Editing a minibinder against a PepSY-like protein

The target is a beta-lactamase-inhibitor-like PepSY-like domain-containing protein from Bacteroidota.

Target sequence: MNNFVKRVIEGNGITPPIICLNAFNSNFNDTINVEWFDRADHFEAIFYKDNLEHIAIFDLSGSLVEYKLFLPVEFLPEAIKTYLESKGEIMNSVLINKGNTIEYEVIVRDANFTRYLILLSDLGKVIEEKKL

Starting binder sequence: GEVDLDLDDLDEDSLANFGLVERVADRIMEVIRELFGDDPRYSEEFFDDLRFRVMRHVRRVKREAIRKGATIEAFKAEMREFAKLLVEVMRE

This is the structural model for those sequences.
Amino acid sequence: MNNFVKRVIEGNGITPPIICLNAFNSNFNDTINVEWFDRADHFEAIFYKDNLEHIAIFDLSGSLVEYKLFLPVEFLPEAIKTYLESKGEIMNSVLINKGNTIEYEVIVRDANFTRYLILLSDLGKVIEEKKL
Amino acid sequence: GEVDLDLDDLDEDSLANFGLVERVADRIMEVIRELFGDDPRYSEEFFDDLRFRVMRHVRRVKREAIRKGATIEAFKAEMREFAKLLVEVMRE
Repeated sequence: MNNFVKRVIEGNGITPPIICLNAFNSNFNDTINVEWFDRADHFEAIFYKDNLEHIAIFDLSGSLVEYKLFLPVEFLPEAIKTYLESKGEIMNSVLINKGNTIEYEVIVRDANFTRYLILLSDLGKVIEEKKL
Repeated sequence: GEVDLDLDDLDEDSLANFGLVERVADRIMEVIRELFGDDPRYSEEFFDDLRFRVMRHVRRVKREAIRKGATIEAFKAEMREFAKLLVEVMRE
């Protein structure tokens, strides 16, 4: 019997610390299928909101540190989308909200099927680019 | 018998398709509902919740495949194995 698959069926999340739960409920409403995970140095909530999968990250004191959401390509800022499409086909995009800043983590595939991980600021500045 | 997960229409362009996760998850759920839809152990609420969990897993596998440069065929193989194991667990 495959315990991993069994955990997919039943859910394998934890009961979060109350301080994390309070912070979660203060920051997110209308959420669906919320699962919590203990990652040793932080807590993680994975959930759906507005048909988008979100990952919220809480430090050990219970403060929301950042959240990520899997972003449809049409929700990328136009300048960022245009720049990335000049480099190749967008395969994956993630919005990362760090509180005071928003970043975009995107994977693009060029004409040679070479894949690049590109991290951009919300103003479109390339912060990091890595060949995969 | 077993029900085949039909993924033959997926190609390398599919890995860049943002709708892939929902499409694969829905096909897995179609197989599950065909086999277990009338099984009294499983409510409609169970299947609705399972769909979200399946989507979460499909998205994880897709994202890992994209990051590590895996092919669509490797992705399909993982999805077929996942569906097979899911059916086995649910029969028990």

All structures and outcomes described here come from computational prediction, and real binding may differ.

The first variant carried L85I, in the binder's fourth helix, where the leucine had rested against target residues N2 and V5. Predicted affinity was essentially unchanged, and the starting design remained the current lead. Isoleucine touched the same residues, so this spot seemed indifferent to how the side chain branched.

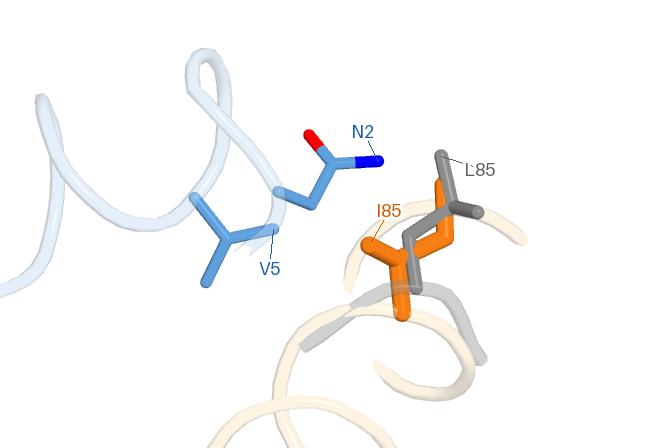
L85I beside target residues N2 and V5, with the old side chain in gray, the new one in orange and the target's residues in blue. Dashes in these pictures mark polar contacts in a single prediction; the discussion ignores those that don't recur across predictions.

R56Y/I66R changed the binder's third helix. R56 had hydrogen bonded to the target's N33, formed a salt bridge with E35 and lain against I46, while I66 had sat on the target's M91 and I107. The modelled interaction got much weaker, and no reliable binding arrangement emerged. Tyrosine cannot supply the positive charge, and arginine would bring one onto a nonpolar patch, so either edit could have been responsible.

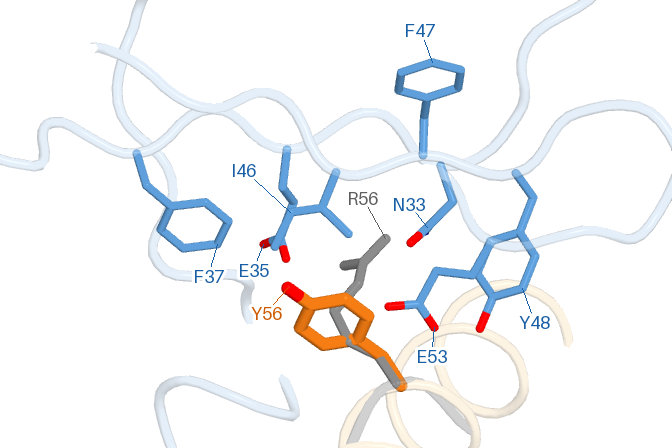
R56Y near target residues N33, E35 and I46, with the variant laid onto the earlier design's pose.

E12D shortened an acidic side chain in the first helix that had only grazed the target's R109. Predicted affinity was higher, and this variant became the current lead. D12 still made only glancing contact. Elsewhere, binder R67 exchanged its salt bridge with the target's E105 for a backbone hydrogen bond to R115, but the contacts offered no clear explanation for the gain.

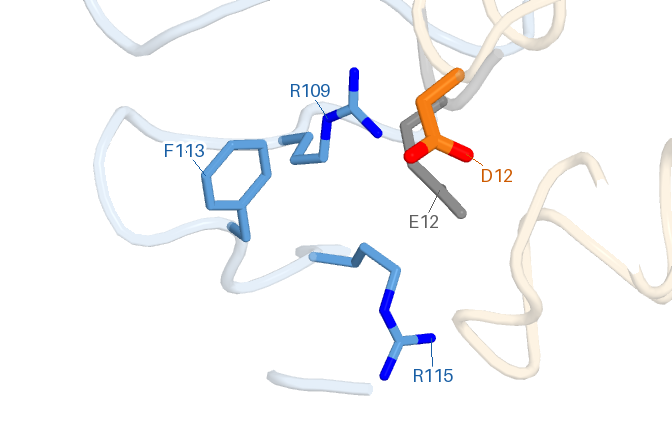
E12D with target residues R109, F113 and R115.

I66W/M90Y introduced large aromatic rings. I66 had rested on the target's M91 and I107, and M90, in the fourth helix, had just brushed the target's I9. Predicted affinity fell sharply, and the binder could not be placed with confidence. Tryptophan may have been too bulky for the patch that held isoleucine, although the tyrosine could also have interfered.

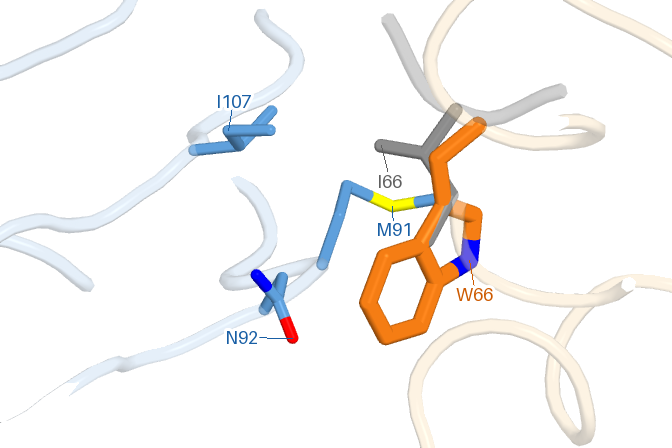
I66W with target residues M91, N92 and I107.

In R53S/G69Q, the third-helix arginine had lain against the target's V8 and G11, and the loop glycine had scarcely reached the target's R115. The modelled interaction became far weaker. S53 hydrogen bonded to the target's N33 instead, while Q69 leaned on R115 and bonded to the backbone of L132. Binder R67 lost its bond to R115. Serine was probably too short to cover the arginine's site, and replacing glycine may also have strained the loop.

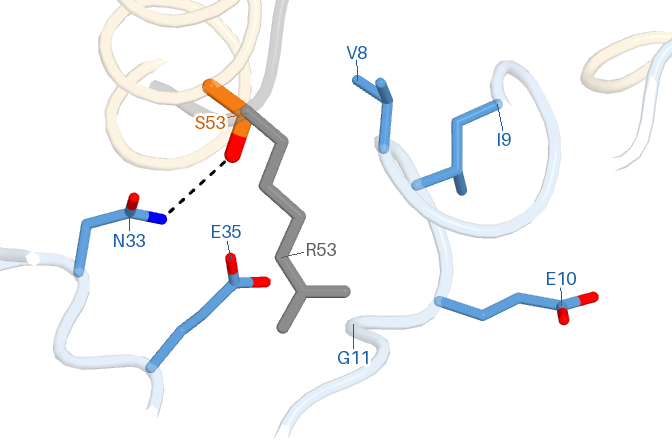
R53S with target residues V8, G11, N33 and E35.

D49G/R59L removed charges from the third helix. D49 had hydrogen bonded to the target's N33, and R59 had lain across the target's E53 and F70, forming a salt bridge with the glutamate. The modelled interaction got stronger, and both edits entered the current lead. G49 hardly contacted N33, while L59 still covered E53 and F70. Binder R60 took over the salt bridge, and binder L50 and R53 made new contacts with the target's V8. A small resettling of the helix may have helped, though neither edit was tested alone.

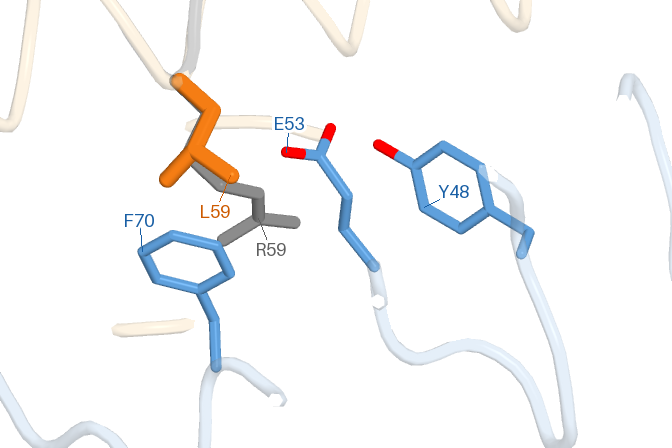
R59L with target residues Y48, E53 and F70.

The next variant was M55Q/R56E/R67Y/F82Y. On the target, the methionine had touched Y48, the first arginine had held N33, E35 and I46, the second had bonded to R115, and the phenylalanine had covered F4, V5 and V8. Predicted affinity was much lower. Q55 had no lasting partner, Y67 moved onto the target's L117 and L132, and Y82 kept only V8. E56 sat close to the target's E35 and E53, making charge repulsion a likely contributor among several.

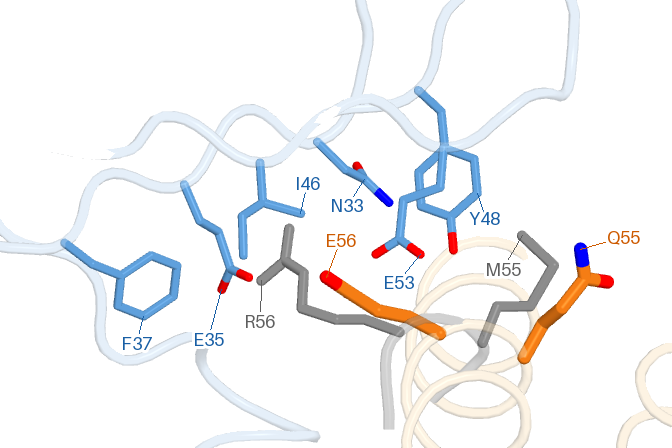
R56E and M55Q with target residues N33, E35, I46, Y48 and E53.

R53K/R63K kept both positive charges in the third helix. R53 had hydrogen bonded to the backbone of the target's V8 and I9, and R63 had touched the target's F70 and paired with E105. The modelled interaction weakened. K53 lost those backbone bonds despite reaching N33 and E35, and K63 switched its salt bridge to the target's E53. Charge alone was apparently insufficient, perhaps because arginine's broad tip can donate hydrogen bonds in a pattern that lysine cannot match.

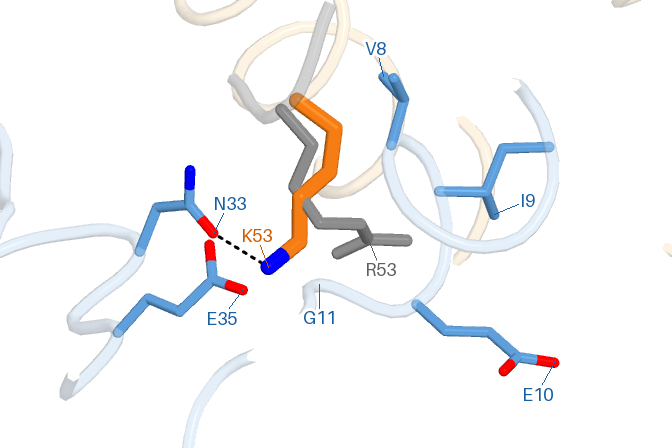
R53K with target residues V8, I9, N33 and E35.

R56V/V89Y replaced the arginine engaging the target's N33, E35 and I46, along with a fourth-helix valine that had nestled against the target's V5, K6 and I9. A large drop in predicted affinity followed. V56 touched only the target's Y48. Y89 gained a hydrogen bond to E10 but left I9, and binder F18 lost several of its partners. Removing the arginine's polar network was a plausible cause, though the tyrosine's share was unknown.

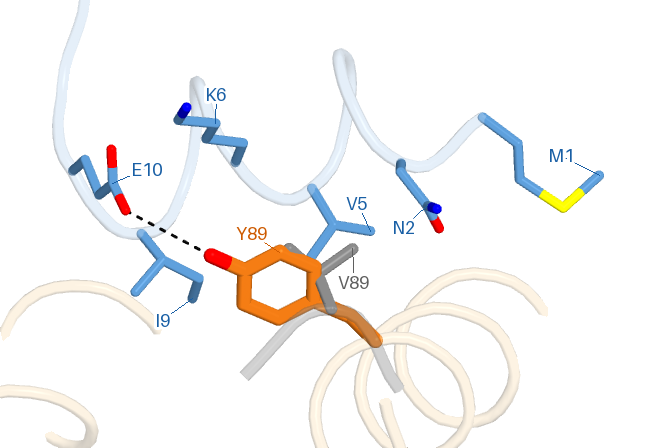
V89Y with target residues V5, K6, I9 and E10.

F18M/R53K/V89Y/E92G spanned much of the binder. F18, in the second helix, had fitted against the target's L52, F70, L71 and P72. R53 had bonded to the target's backbone at V8 and I9, V89 had touched V5, K6 and I9, and E92 had had no regular partner. Predicted affinity was lower. M18 retained only P72, and K53 again missed the backbone bonds. Y89 kept its neighbours and added E10, while G92 remained unengaged. The losses at binder positions 18 and 53 seemed the likeliest reasons.

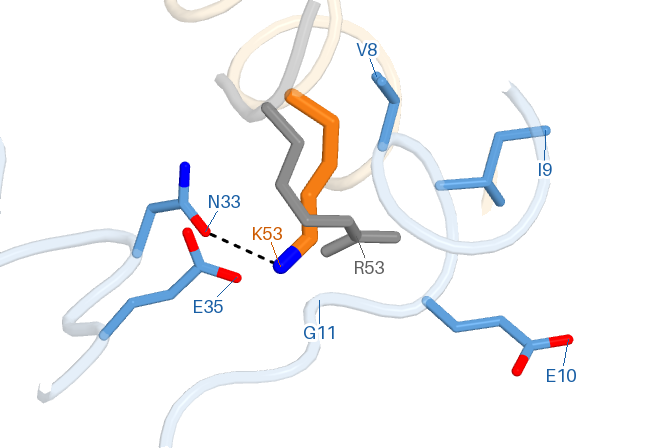
R53K with target residues V8, I9, G11 and N33.

In R53E/R63L/F82M/L85N, the first arginine had contacted the target's V8, I9, G11 and E35, and the second F70 and E105. The phenylalanine and leucine had lain on the target's N-terminal helix. The modelled interaction got far weaker, with no dependable placement of the binder. A glutamate would be expected to repel the target's E35, and asparagine is a poor partner for V5, but the edits could not be separated.

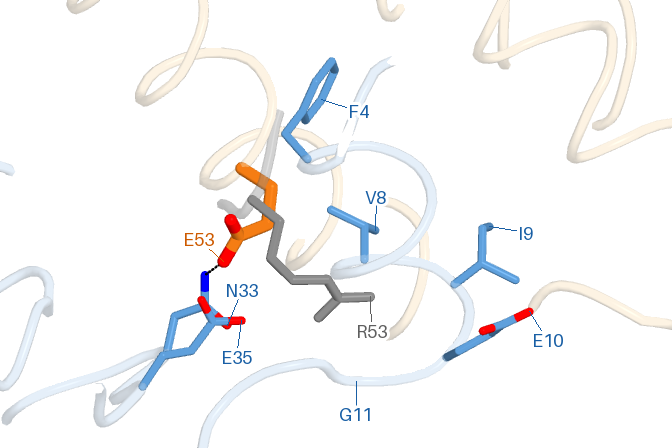
R53E with target residues V8, I9, G11 and E35.

K68L altered the end of the third helix, where the lysine had made only marginal contact with the target's R115. Predicted affinity held about level, and the current lead stood. Leucine was just as peripheral, which probably explained why losing the charge mattered so little.

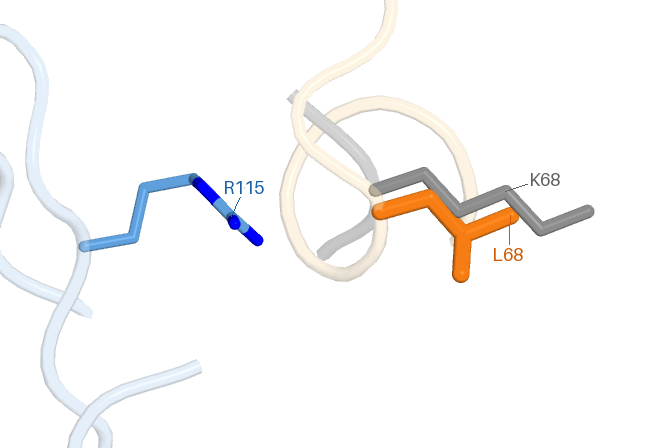
K68L beside target residue R115.

F52Y/L59R/R63Q/K68L lay entirely in the third helix. On the target, the phenylalanine had touched I32, N33 and Y48, the leucine E53 and F70, the arginine F70 and E105, and the lysine only the edge of R115. Predicted affinity rose, and the current lead took on all these edits. Y52 kept the same partners, Q63 kept F70 without the salt bridge, and L68 stayed peripheral. The restored R59 hydrogen bonded to the target's Y48 and paired with E53. Those bonds may have helped, but the gain belonged to the combination, with only K68L previously tested alone.

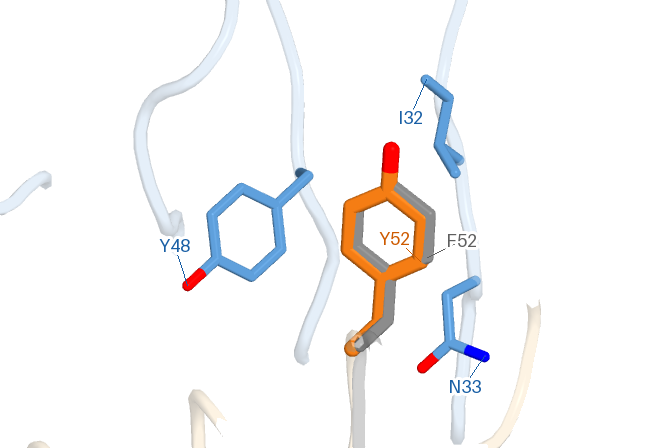
F52Y with target residues I32, N33 and Y48.

D13E/L50V changed a first-helix aspartate lying near the target's similarly charged E89 and a third-helix leucine resting on the target's V8. The modelled interaction stayed much the same, so neither edit was kept. E13 was left almost clear of E89, and V50 shifted to the target's I9. One nonpolar contact had apparently substituted for another.

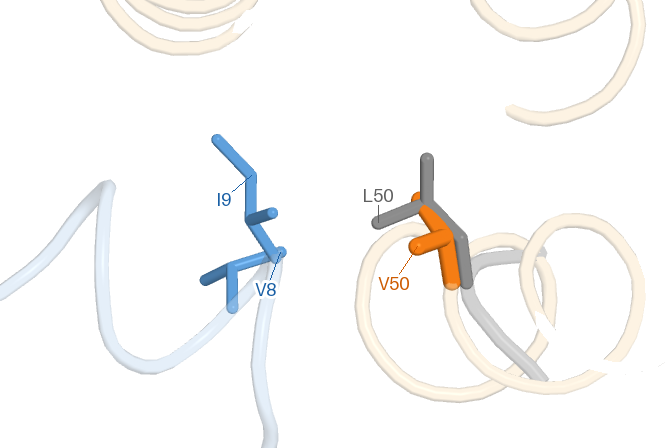
L50V with target residues V8 and I9.

D12T/L50R replaced the aspartate grazing the target's R109 and the same leucine on V8. There was no appreciable change in predicted affinity, and the current lead stayed. T12 had no consistent contact, while R50 lay on the target's I9 and bonded to the backbone of V8 and I9. Binder R53 gained a salt bridge with E35 but lost some packing, so the changes may have balanced out.

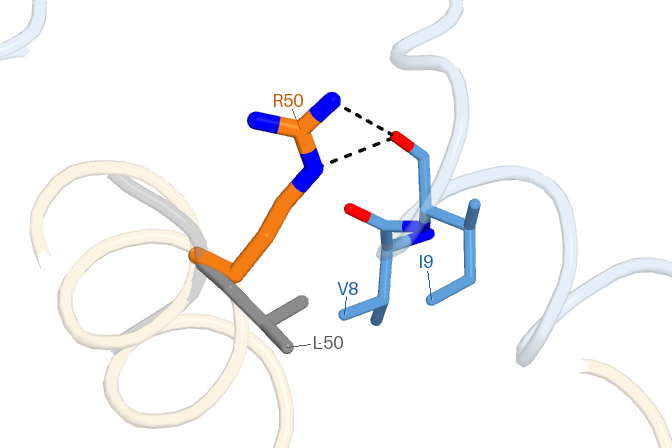
L50R with target residues V8 and I9.

L86A trimmed a fourth-helix side chain that had touched the target's V5 and I9. Predicted affinity remained similar, and the edit was not carried forward. Alanine still reached I9, and binder L50 shifted onto that residue too. Neighbouring side chains may have covered enough of this surface to make the leucine's bulk dispensable.

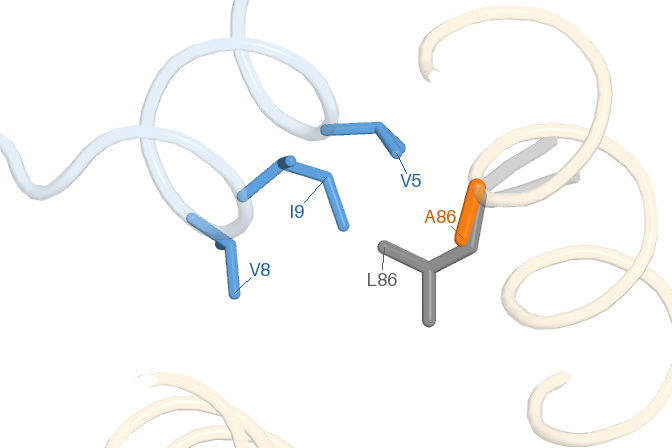
L86A with target residues V5, V8 and I9.

In D12A/F18L/G69D/L86F, the aspartate and glycine had been at the fringes of the target's R109 and R115, respectively. The phenylalanine had filled the site formed by the target's L52, F70, L71 and P72, and the leucine had touched V5 and I9. The modelled interaction got weaker. A12 had no stable contact, D69 paired with R109, and F86 added V8, but L18 only skimmed E74. Vacating the phenylalanine's site may have outweighed the new contacts.

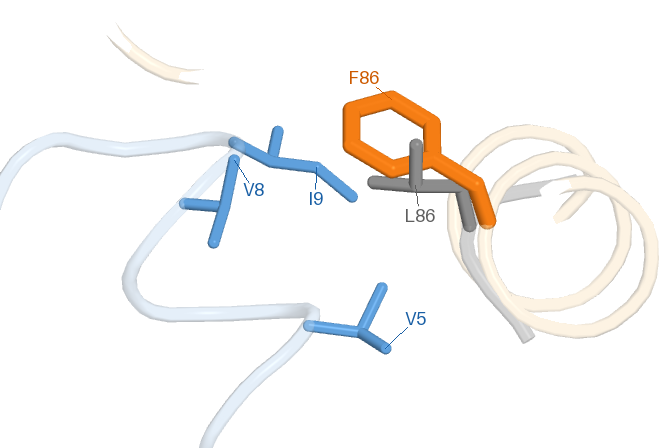
L86F with target residues V5, V8 and I9.

F18E/Q63R exchanged the same phenylalanine, on the target's L52, F70, L71 and P72, and a glutamine touching F70. Predicted affinity was far lower. E18 held only P72, while R63 regained its salt bridge with the target's E105. Earlier leads had accommodated R63, so putting a charge at the nonpolar site was the more likely cause.

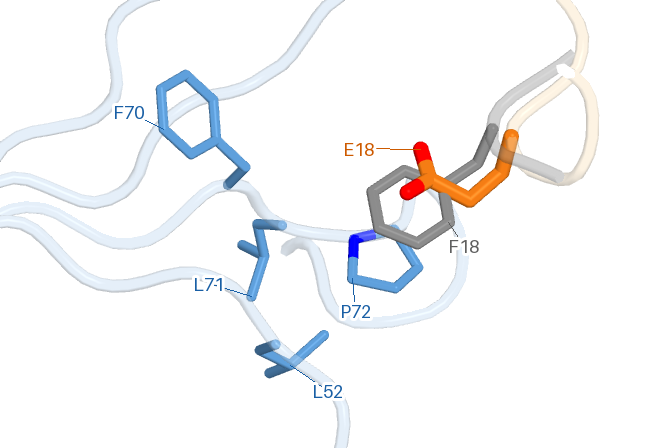
F18E with target residues L52, F70, L71 and P72.

A16V/F18L enlarged a first-helix alanine that had touched the target's E89 and M91, and shrank the phenylalanine at the site around F70 and P72. This made the modelled interaction weaker. V16 kept the alanine's partners, whereas L18 touched the target's P72 and E74 but missed L52, F70 and L71. Nonpolar character alone seemed unable to replace the flat ring, although crowding by valine could not be excluded.

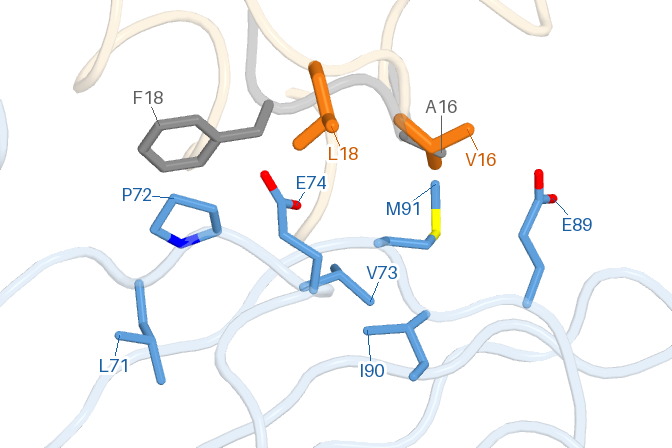
F18L and A16V with target residues L71, P72, E74, E89 and M91.

The best design overall was the one produced by F52Y/L59R/R63Q/K68L. Relative to the start it carried E12D/D49G/F52Y/R63Q/K68L, with position 59 back to arginine. Its predicted affinity was much higher than the starting design's, and its interface was modelled with confidence.

Final binder sequence: GEVDLDLDDLDDDSLANFGLVERVADRIMEVIRELFGDDPRYSEEFFDGLRYRVMRHVRRVKQEAIRLGATIEAFKAEMREFAKLLVEVMRE

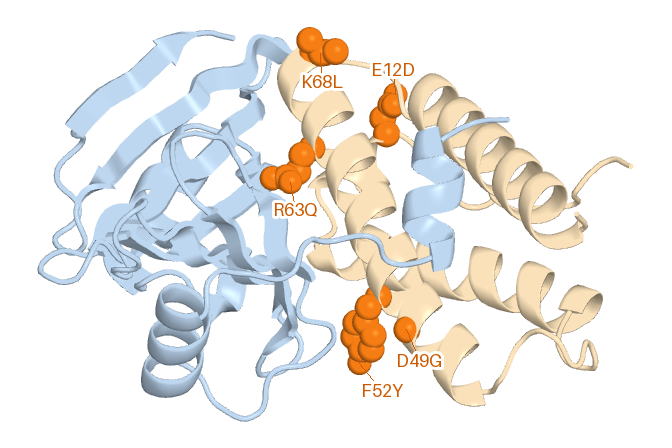
The whole final complex, with the target in pale blue, the binder in pale orange and the side chains that differ from the start as orange spheres.

Taken together, the predictions favored arginines along the binder's third helix: R53 against the target's V8 and I9 backbone, R56 paired with E35, and R59 reaching Y48 and E53, although leucine also served at 59. They also favored binder F18 against the target's L52, F70, L71 and P72, and binder I66 on M91 and I107. Every variant that replaced F18, R53, R56 or I66 had lower predicted affinity, but each included other edits, so these preferences remain inferences.

Around that core, the favored design placed an aromatic ring at binder position 52 against the target's I32 and Y48, and nonpolar side chains, including F82 and V89, along the target's N-terminal helix. Binder positions 50, 68, 85 and 86 tolerated some change. The predictions argued against acidic residues at 53 or 56 near the target's E35, lysine or serine at 53, a charged or very bulky residue at 66, and giving up the ring at 18. Extra polar contacts at the rim did not appear to make up for those losses.